Side-chain recognition between an antibody Fv and the KH-like domain of Der

The target is the KH-like domain of the GTPase Der from Polaromonas sp.: RKMSTPVLTRLLLEAVQFQQPQRSGMFRPKMRYAHQGGMNPPIIIIHGNSLEHVTEAYKRYLEGRFRKEFDLVGTPMRIQMKSSH

The starting binder is an antibody Fv: VH: EVQLVQSGAEVKKPGASVKVSCKASGYTLTDYIIHWVRQAPGQGLEWIGGIDPAFGGTKYRQKFQGRVTMTADTSTSTVYMELSSLRSEDTAVYYCARRPLLGISGAGNFALDVWGQGTLVTVSS VL: DVQVTQSPSSLSASVGDRVTITCRSSQSLSDSDENNALSWYLHKPGKAPQLLIYEASKRASGVPDRFSGSGSGTDFTLTISSLQPEDFATYYCMQSYVLPYTFGQGTKVEIK

Predicted starting complex, target first:
């Protein structure tokens, strides 16, 4: 299934507005945009700052949101974080 | 049949609080964001905020921040909106509404497809 | 916040008339894939708002084909090709590109 960057990004930013990622000391993870990195299985790549500090629990939250929004329940899907310096 | 059914009309005095319920049926509440919108007499529609019932996360319009609380009870498939420190200008019909799944409705569809019937809240001295 | 402005604020029309309502956004509601985060609603007193058009031009399920939407970017139009008695109502556009969602001020369509 193809998932466009603009739609993924709007969904990501909505999800973050409803539930913010936790701070890690001085670092607050900031998510800027998302795009699809693969199809079999679907891979969603999230770009931002300090993303190495995002908890596994928060990743599961985002996976749940994306899986439900795109009707991927029961389908393997992966989220990858790409942090910039 | 997908429905959002809201609690009945309320009359309140200034300074009181009101809690409006919105019960979902015909779909799984935790799959969708519920948004709240109101209309004061003679006025247009105004977005108040929204809640993610699966996780309890909320986003409120700035003017309501500090006075509004949205909660969800997944065991009864119901969301609630509570507005405190009521003023006469809070007199309005309050609606809950649901956004369709993007995978079914198509990319870019962040519209509000199912609305509750509305709850009249009257704030009078 | 994104502002959305409708024109006209009200209009009078007869059954059978063609009616056009415009909606202008303070910023583009189009993404790079040309999706438009603009929807139109019909609202009658005592009833819930009803979704008519989403993504600027797509009719919601059960909406008669006399309702059509067009536009992109910042300028959008709702057209009712032949006004029917049940169409006398207030119409709202809503942007959903970014939170908070914002509505136009409404266009009241009245019987002449």
């Amino acid at each position: 299934r193809k998932m466009s960057t603009p739609v993924l990004t709007r969904l990501l930013l909505e999800a973050v507005q409803f539930q913010q990622p936790q701070r890690s000391g001085m670092f607050r993870p900031k998510m800027r945009y998302a795009h699809q990195g693969g199809m079999n299985p679907p891979i969603i790549i999230i770009h931002g700052n300090s993303l190495e500090h995002v908890t596994e629990a928060y990743k599961r939250y985002l996976e749940g949101r994306f899986r439900k929004e795109f009707d991927l329940v029961g389908t393997p899907m992966r989220i990858q974080m790409k942090s910039s310096h | 049949e997908v429905q959002l059914v809201q609690s009945g009309a309320e009359v309140k005095k200034p300074g009181a609080s009101v809690k409006v319920s919105c019960k979902a049926s015909g779909y799984t509440l935790t799959d969708y964001i519920i948004h709240w919108v109101r209309q004061a007499p003679g006025q247009g529609l105004e977005w108040i905020g929204g809640i993610d019932p699966a996780f309890g996360g909320t986003k409120y319009r700035q003017k309501f921040q500090g006075r509004v609380t949205m909660t969800a009870d997944t065991s009864t498939s119901t969301v609630y909106m509570e507005l405190s420190s009521l003023r006469s200008e809070d007199t309005a019909v309050y609606y809950c509404a649901r956004r369709p799944l993007l995978g079914i409705s198509g990319a870019g569809n962040f519209a509000l497809d199912v609305w509750g019937q509305g709850t009249l809240v009257t704030v009078s001295s | 916040d994104v502002q959305v402005t409708q024109s006209p604020s009200s209009l009078s029309a007869s059954v059978g008339d063609r009616v056009t309502i415009t909606c202008r956004s303070s910023q583009s509601l189009s993404d790079s894939d040309e999706n438009n985060a603009l929807s139109w609603y019909l609202h009658k007193p005592g009833k819930a708002p009803q979704l008519l058009i989403y993504e600027a031009s797509k009719r919601a399920s059960g909406v008669p084909d006399r309702f059509s939407g067009s536009g992109s970017g910042t300028d959008f139009t709702l057209t009712i090709s032949s006004l029917q008695p049940e169409d006398f109502a207030t119409y709202y556009c809503m942007q959903s590109y970014v939170l908070p969602y914002t509505f136009g001020q409404g266009t009241k369509v009245e019987i002449k």

Numbering is sequential along each chain. Binder residues are marked HC (heavy chain) or LC (light chain), and unmarked residues belong to the target.

The site is mostly helical, combining aromatic Phe18, Tyr61 and Phe70 with charged Arg10, Glu14, Arg65, Lys68 and Glu69. Each trial makes one or more swaps in the baseline, the best design so far. All structures and binding changes come from a computational model's assessment of each variant's interface, not from measurement.

1. HC L102G + HC G103S + HC A107G + LC V98E. HC Leu102 and HC Gly103 hydrogen-bond to Glu69 through their backbones, HC Ala107 grazes Val7, and LC Val98 has no stable contact. Predicted binding is unchanged, and the baseline stays. HC Gly102 keeps its bond, HC Ser103 loses its own, and the HC Gly107 backbone bonds to Arg10, possibly compensating.

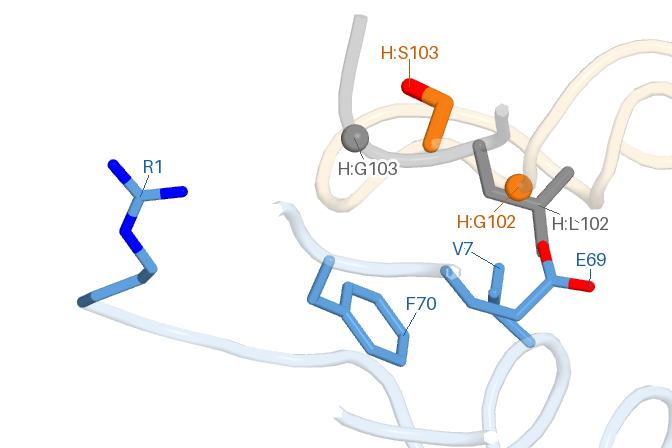
HC L102G + HC G103S near Val7, Glu69 and Phe70, with old side chains gray, new ones orange and target residues blue. Here and below, any dashes link polar atoms that lie close in one sampled model; a bond that most other predictions lack is treated as absent in the text.

2. HC G103S + HC N109A + LC S30L + LC A37S. HC Gly103 pairs with the Glu69 backbone, LC Ala37 just reaches Arg10, and the others lack steady partners. The set is predicted to be tolerated but is not kept. HC Ser103 holds Glu69 and meets Phe70, while LC Ser37 hydrogen-bonds to Arg10. Loss of the salt bridge from LC Asp31 to Arg10 may offset these gains.

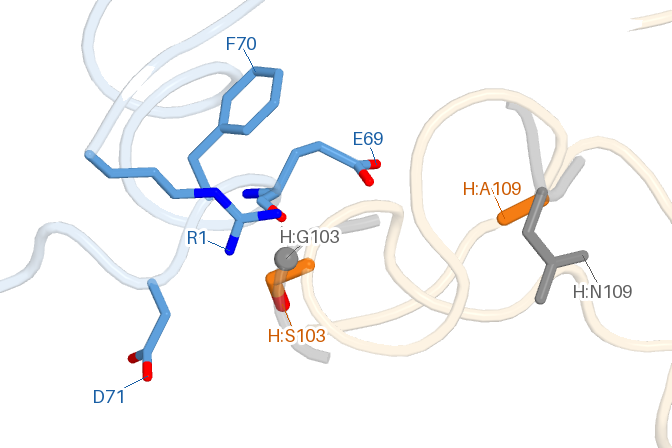
HC G103S + HC N109A with Glu69, Phe70 and Asp71.

3. HC K59S + HC R99Q. HC Lys59 lies against Phe18, and HC Arg99 forms salt bridges with Glu14 and Glu69. Predicted binding is sharply reduced, and no reliable complex emerges. Neutral glutamine cannot balance the glutamates, a plausible cause, although the shortening at HC 59 may contribute.

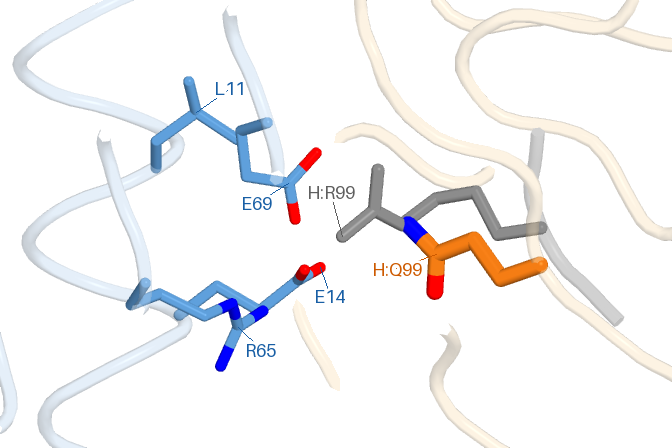
HC R99Q among Leu11, Glu14, Arg65 and Glu69.

4. HC G57M + LC L99W. HC Gly57 skims Phe18, while LC Leu99 rests on Gln17 and Phe18. The variant underperforms in silico. The methionine covers Phe18, Gln19 and Tyr61 and the tryptophan extends to Glu14, but HC Phe110 leaves Glu14 and HC Thr58 loses its backbone bond to Phe18. Together the larger side chains may crowd this patch.

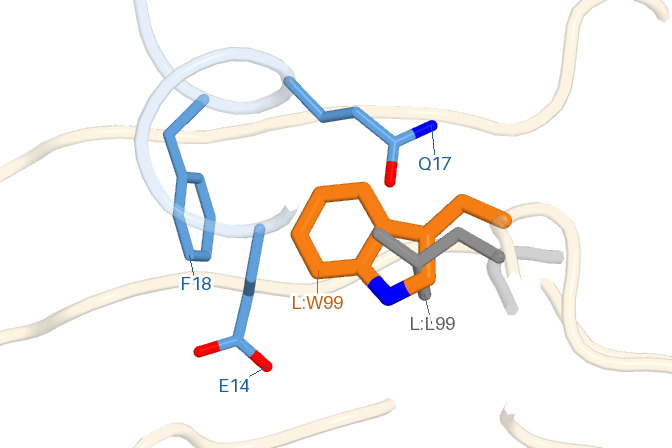
LC L99W beside Glu14, Gln17 and Phe18.

5. HC G57W + LC L99S. The same glycine and leucine flanking Phe18 are replaced. This pair is predicted to be severely damaging. With the pose uncertain, contacts offer no explanation, though tryptophan may be too large and serine gives up leucine's nonpolar surface.

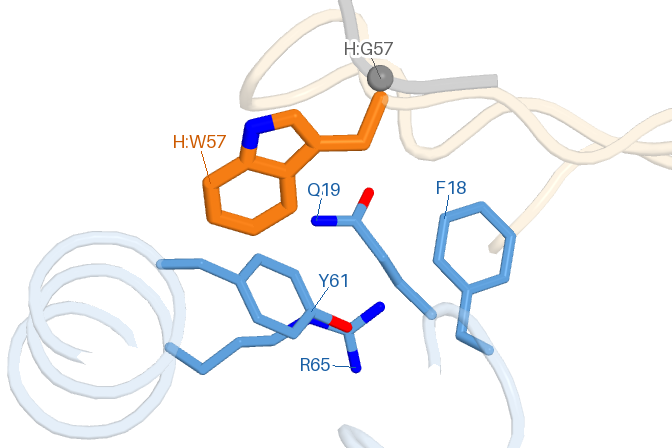
HC G57W near Phe18, Gln19 and Tyr61, with the old binder laid onto the new pose.

6. HC A107I + LC A37Q. These alanines lightly touch Val7 and Arg10, respectively. The variant matches the baseline in silico and is set aside. Both new side chains settle against those partners, but HC Lys59 slips off Phe18 and HC Leu102 loses its packing with Glu69, suggesting that contact is merely redistributed.

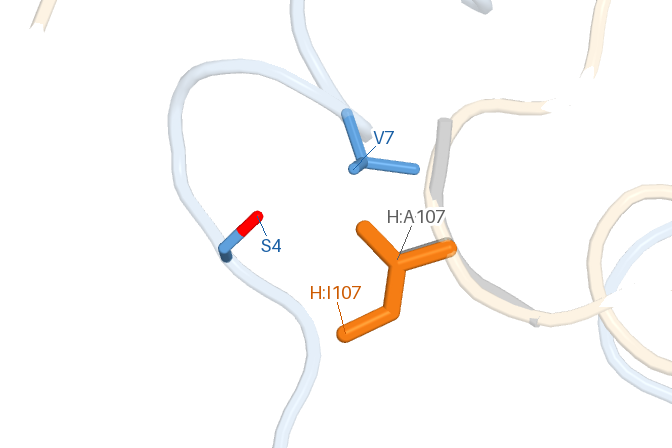
HC A107I beside Ser4 and Val7.

7. HC K59S + HC R99N. The lysine on Phe18 and the arginine bridging Glu14 and Glu69 are exchanged again. Predicted binding is greatly reduced, with no dependable pose. Asparagine, like glutamine, lacks the charge, but both come with HC K59S, so the arginine's role remains an inference.

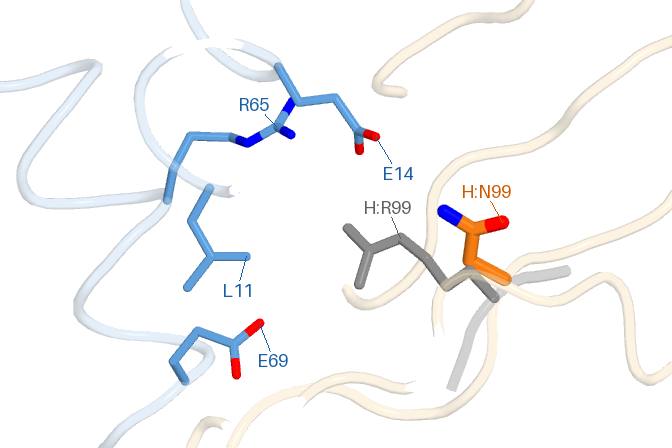
HC R99N among Leu11, Glu14, Arg65 and Glu69.

8. HC G57F. The glycine makes only glancing contact with Phe18. Predicted binding is improved, and the variant becomes the baseline. HC Phe57 lies against Phe18, Gln19 and Tyr61, while elsewhere HC Leu102 reaches Phe70 and LC Glu55 pairs with Arg10. Covering the aromatic patch with a ring probably outweighs the lost backbone bond between HC Thr58 and Phe18.

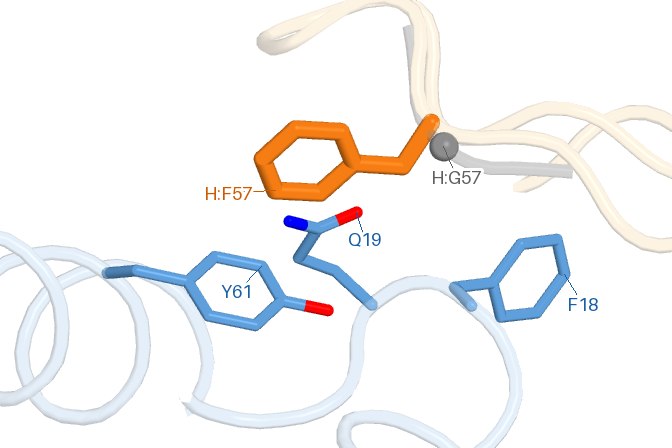
HC G57F with Phe18, Gln19 and Tyr61.

9. HC F57G + HC G103F + HC G106P + LC A37V. HC Phe57 covers the aromatic patch, HC Gly103 bonds to Glu69, HC Gly106 has no regular partner, and LC Ala37 brushes Arg10. The variant underperforms badly in silico. HC Phe103 spreads over Glu69, Phe70 and Asp71 and LC Val37 meets Arg10, but HC Leu102 loses its backbone pairing with Glu69. Replacing flexible glycines may strain the loop, compounding the removal of the HC 57 ring.

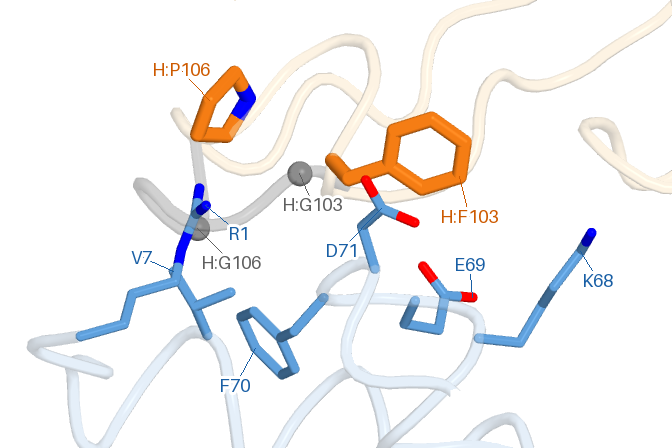
HC G103F + HC G106P near Arg1, Glu69, Phe70 and Asp71.

10. HC K59W + HC G103L + HC I104L + LC Y101F. HC Lys59 contacts Phe18 and HC Gly103 bonds to Glu69, while HC Ile104 grazes Phe70 and Leu72, and LC Tyr101 grazes Glu14. The combination is predicted to be highly damaging. The Fv cannot be placed with confidence, so crowding by the added bulk is only a guess.

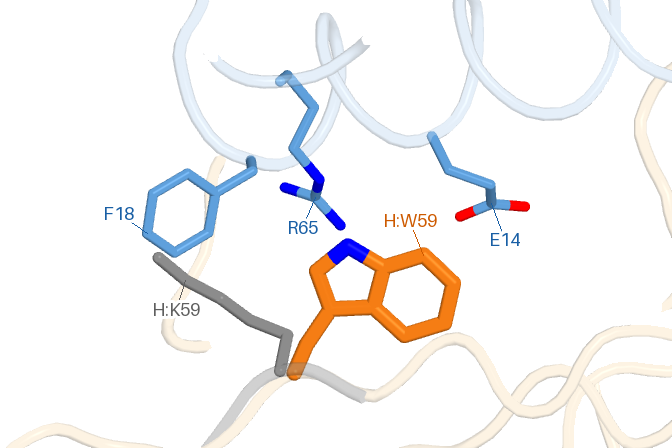
HC K59W near Glu14, Phe18 and Arg65, with the old binder superimposed on the new pose.

11. HC D31L + HC F57N + HC K59H + HC G106K. HC Asp31 forms a salt bridge with Lys68, HC Phe57 and HC Lys59 share Phe18, and HC Gly106 makes no lasting contact. Predicted binding is reduced. HC Asn57 hydrogen-bonds to Gln19 and Tyr61, and HC His59 to the Gln17 backbone, but HC Leu31 scarcely reaches Lys68. The new polar bonds, which compete with water, may not repay the lost ring and charge.

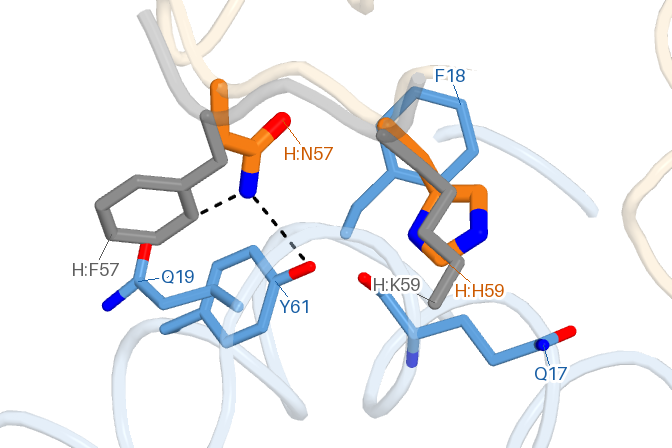
HC F57N + HC K59H with Gln17, Phe18, Gln19 and Tyr61.

12. LC N36E. The asparagine has no consistent target contact. The swap is predicted to be tolerated, leaving the baseline in place. The glutamate finds no partner either, which may explain the indifference, although Arg10 disengages from LC Glu55 and LC Tyr97.

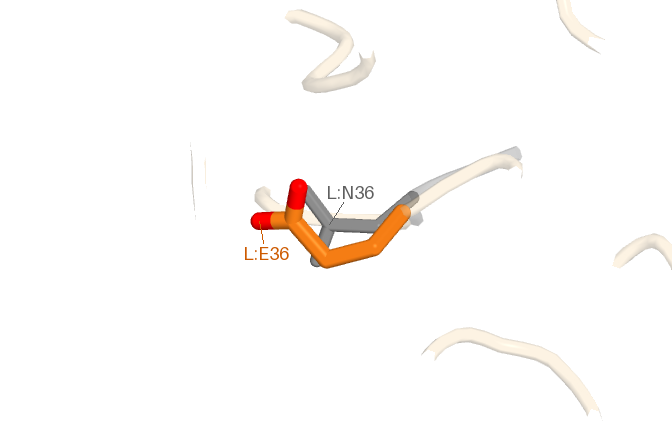
LC N36E, with no target residue close enough to draw.

13. HC I33Y. The isoleucine sits against Phe18 and Arg65. The variant slightly underperforms in silico. Tyrosine keeps those partners, adds Glu14 and hydrogen-bonds to Arg65. However, HC Leu102 loses its backbone pairing with Glu69 and its packing against Glu69 and Phe70, so the local gain may come at a neighboring loop's expense.

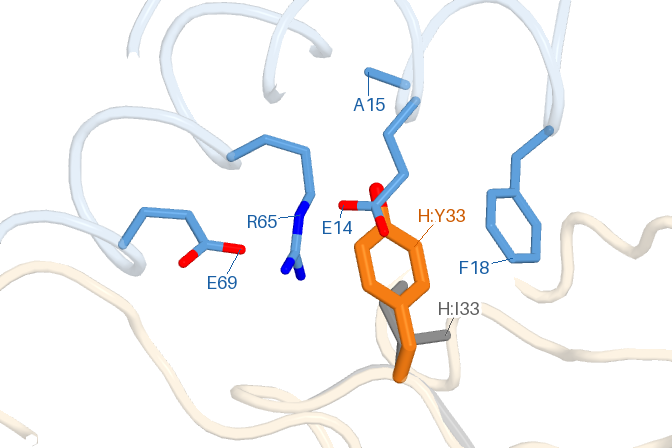
HC I33Y among Glu14, Phe18, Arg65 and Glu69.

14. HC L102G + HC I104V. HC Leu102 contacts Leu11, Glu69 and Phe70 and bonds to Glu69 through its backbone, while HC Ile104 skims Phe70 and Leu72. The pair is predicted to be damaging. HC Val104 meets Arg1, but HC Gly102 keeps only faint contacts, and both it and HC Gly103 lose their bonds to Glu69. Since glycine is tolerated in trial 1, any loosening of the loop seems to depend on context.

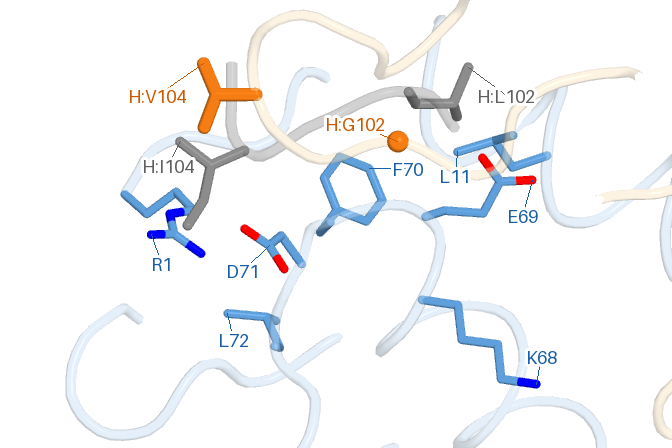
HC L102G + HC I104V near Arg1, Leu11, Glu69 and Phe70.

15. HC I33Y + HC F57G + LC A37S + LC Y97W. HC Ile33 contacts Phe18 and Arg65, HC Phe57 covers the aromatic patch, and LC Tyr97 leans on Arg10, which LC Ala37 just reaches. The variant narrowly outperforms the baseline in silico and replaces it. HC Tyr33 adds Glu14, and HC Thr58 regains its bond to Phe18. Arg10 loses LC Asp31 but lies against LC Trp97 and hydrogen-bonds to LC Ser37 and the LC Ser96 backbone. An indole with nearby oxygens suits arginine and may offset the missing phenylalanine, though no swap can be credited alone.

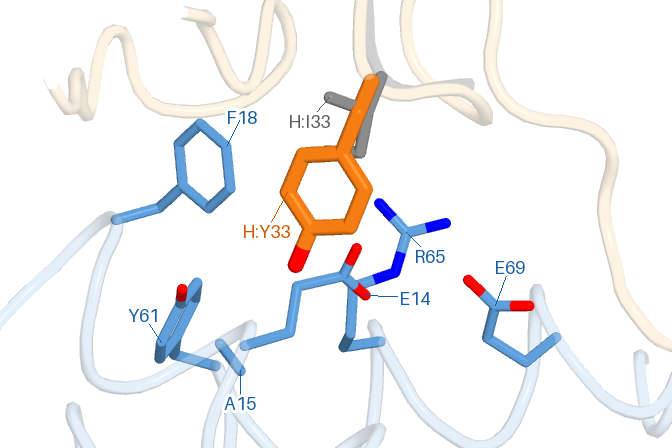
HC I33Y with Glu14, Phe18, Tyr61 and Arg65.

16. HC D31Y + LC S96D. HC Asp31 pairs with Lys68 and bonds through its backbone to Arg65, while the LC Ser96 backbone bonds to Arg10. With these swaps, predicted binding is reduced. HC Tyr31 lies along Lys68, Asp71 and Leu72, and LC Asp96 gains a salt bridge with Arg10. These gains apparently fail to replace the bridges lost from HC 31 to Lys68 and from HC Arg99 to Glu69.

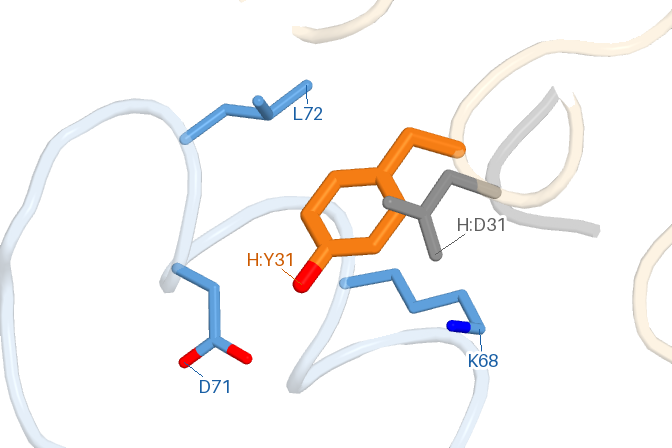
HC D31Y beside Lys68, Asp71 and Leu72.

17. HC L102A + HC I104V. HC Leu102 now touches Leu11 and bonds through its backbone to Glu69, and HC Ile104 rests on Arg1. Predicted binding is slightly improved, and both swaps are kept. HC Ala102 retains the bond, and HC Val104 adds a backbone pairing with Glu69. Alanine may hold the loop's shape better than glycine does in trial 14, although the baselines differ.

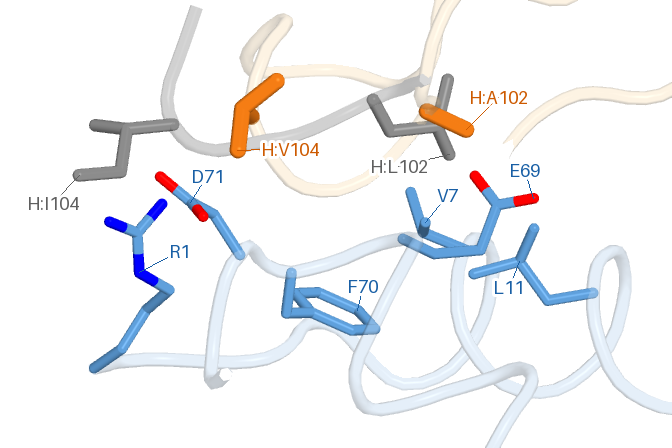
HC L102A + HC I104V near Arg1, Leu11, Glu69 and Phe70.

The best design overall comes from trial 17 and far outperforms the start in silico. It carries HC I33Y + HC L102A + HC I104V + LC A37S + LC Y97W: VH: EVQLVQSGAEVKKPGASVKVSCKASGYTLTDYYIHWVRQAPGQGLEWIGGIDPAFGGTKYRQKFQGRVTMTADTSTSTVYMELSSLRSEDTAVYYCARRPLAGVSGAGNFALDVWGQGTLVTVSS VL: DVQVTQSPSSLSASVGDRVTITCRSSQSLSDSDENNSLSWYLHKPGKAPQLLIYEASKRASGVPDRFSGSGSGTDFTLTISSLQPEDFATYYCMQSWVLPYTFGQGTKVEIK

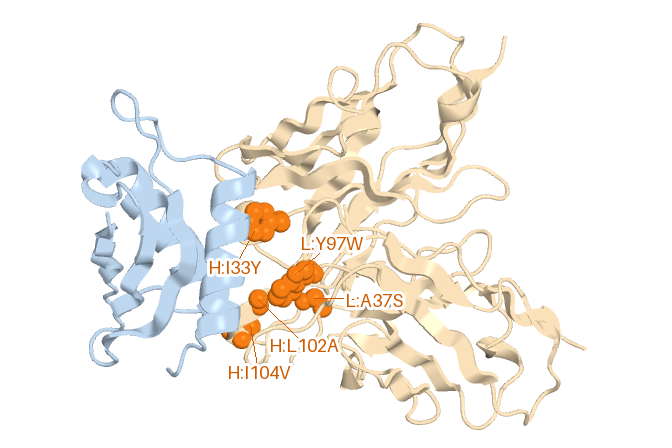
The final complex, with the target pale blue, the binder pale orange and side chains that differ from the start as orange spheres.

The predictions favor a binder that complements the target's charges: HC Arg99 between Glu14 and Glu69, HC Asp52 against Arg65, and HC Asp31 near Lys68. At Arg10 they favor an aromatic face and a small hydrogen-bonding neighbor, supplied together by LC Trp97 and LC Ser37. HC 102 to 104 hold Glu69 through the backbone, for which alanine, glycine and valine suffice.

Around Phe18, the favored arrangement is close packing by HC Tyr33, HC Lys59 and LC Leu99, with HC Phe55 on Tyr61. Context matters here: phenylalanine at HC 57 is predicted to be advantageous alone, whereas HC Tyr33 succeeds only in a set that restores HC Gly57.

The predictions disfavor neutralizing HC Arg99 or HC Asp31, replacing HC Lys59 or LC Leu99, and combining bulk with proline at HC 103 and 106. Each of these warnings rests on swaps made in groups, so individual contributions remain uncertain.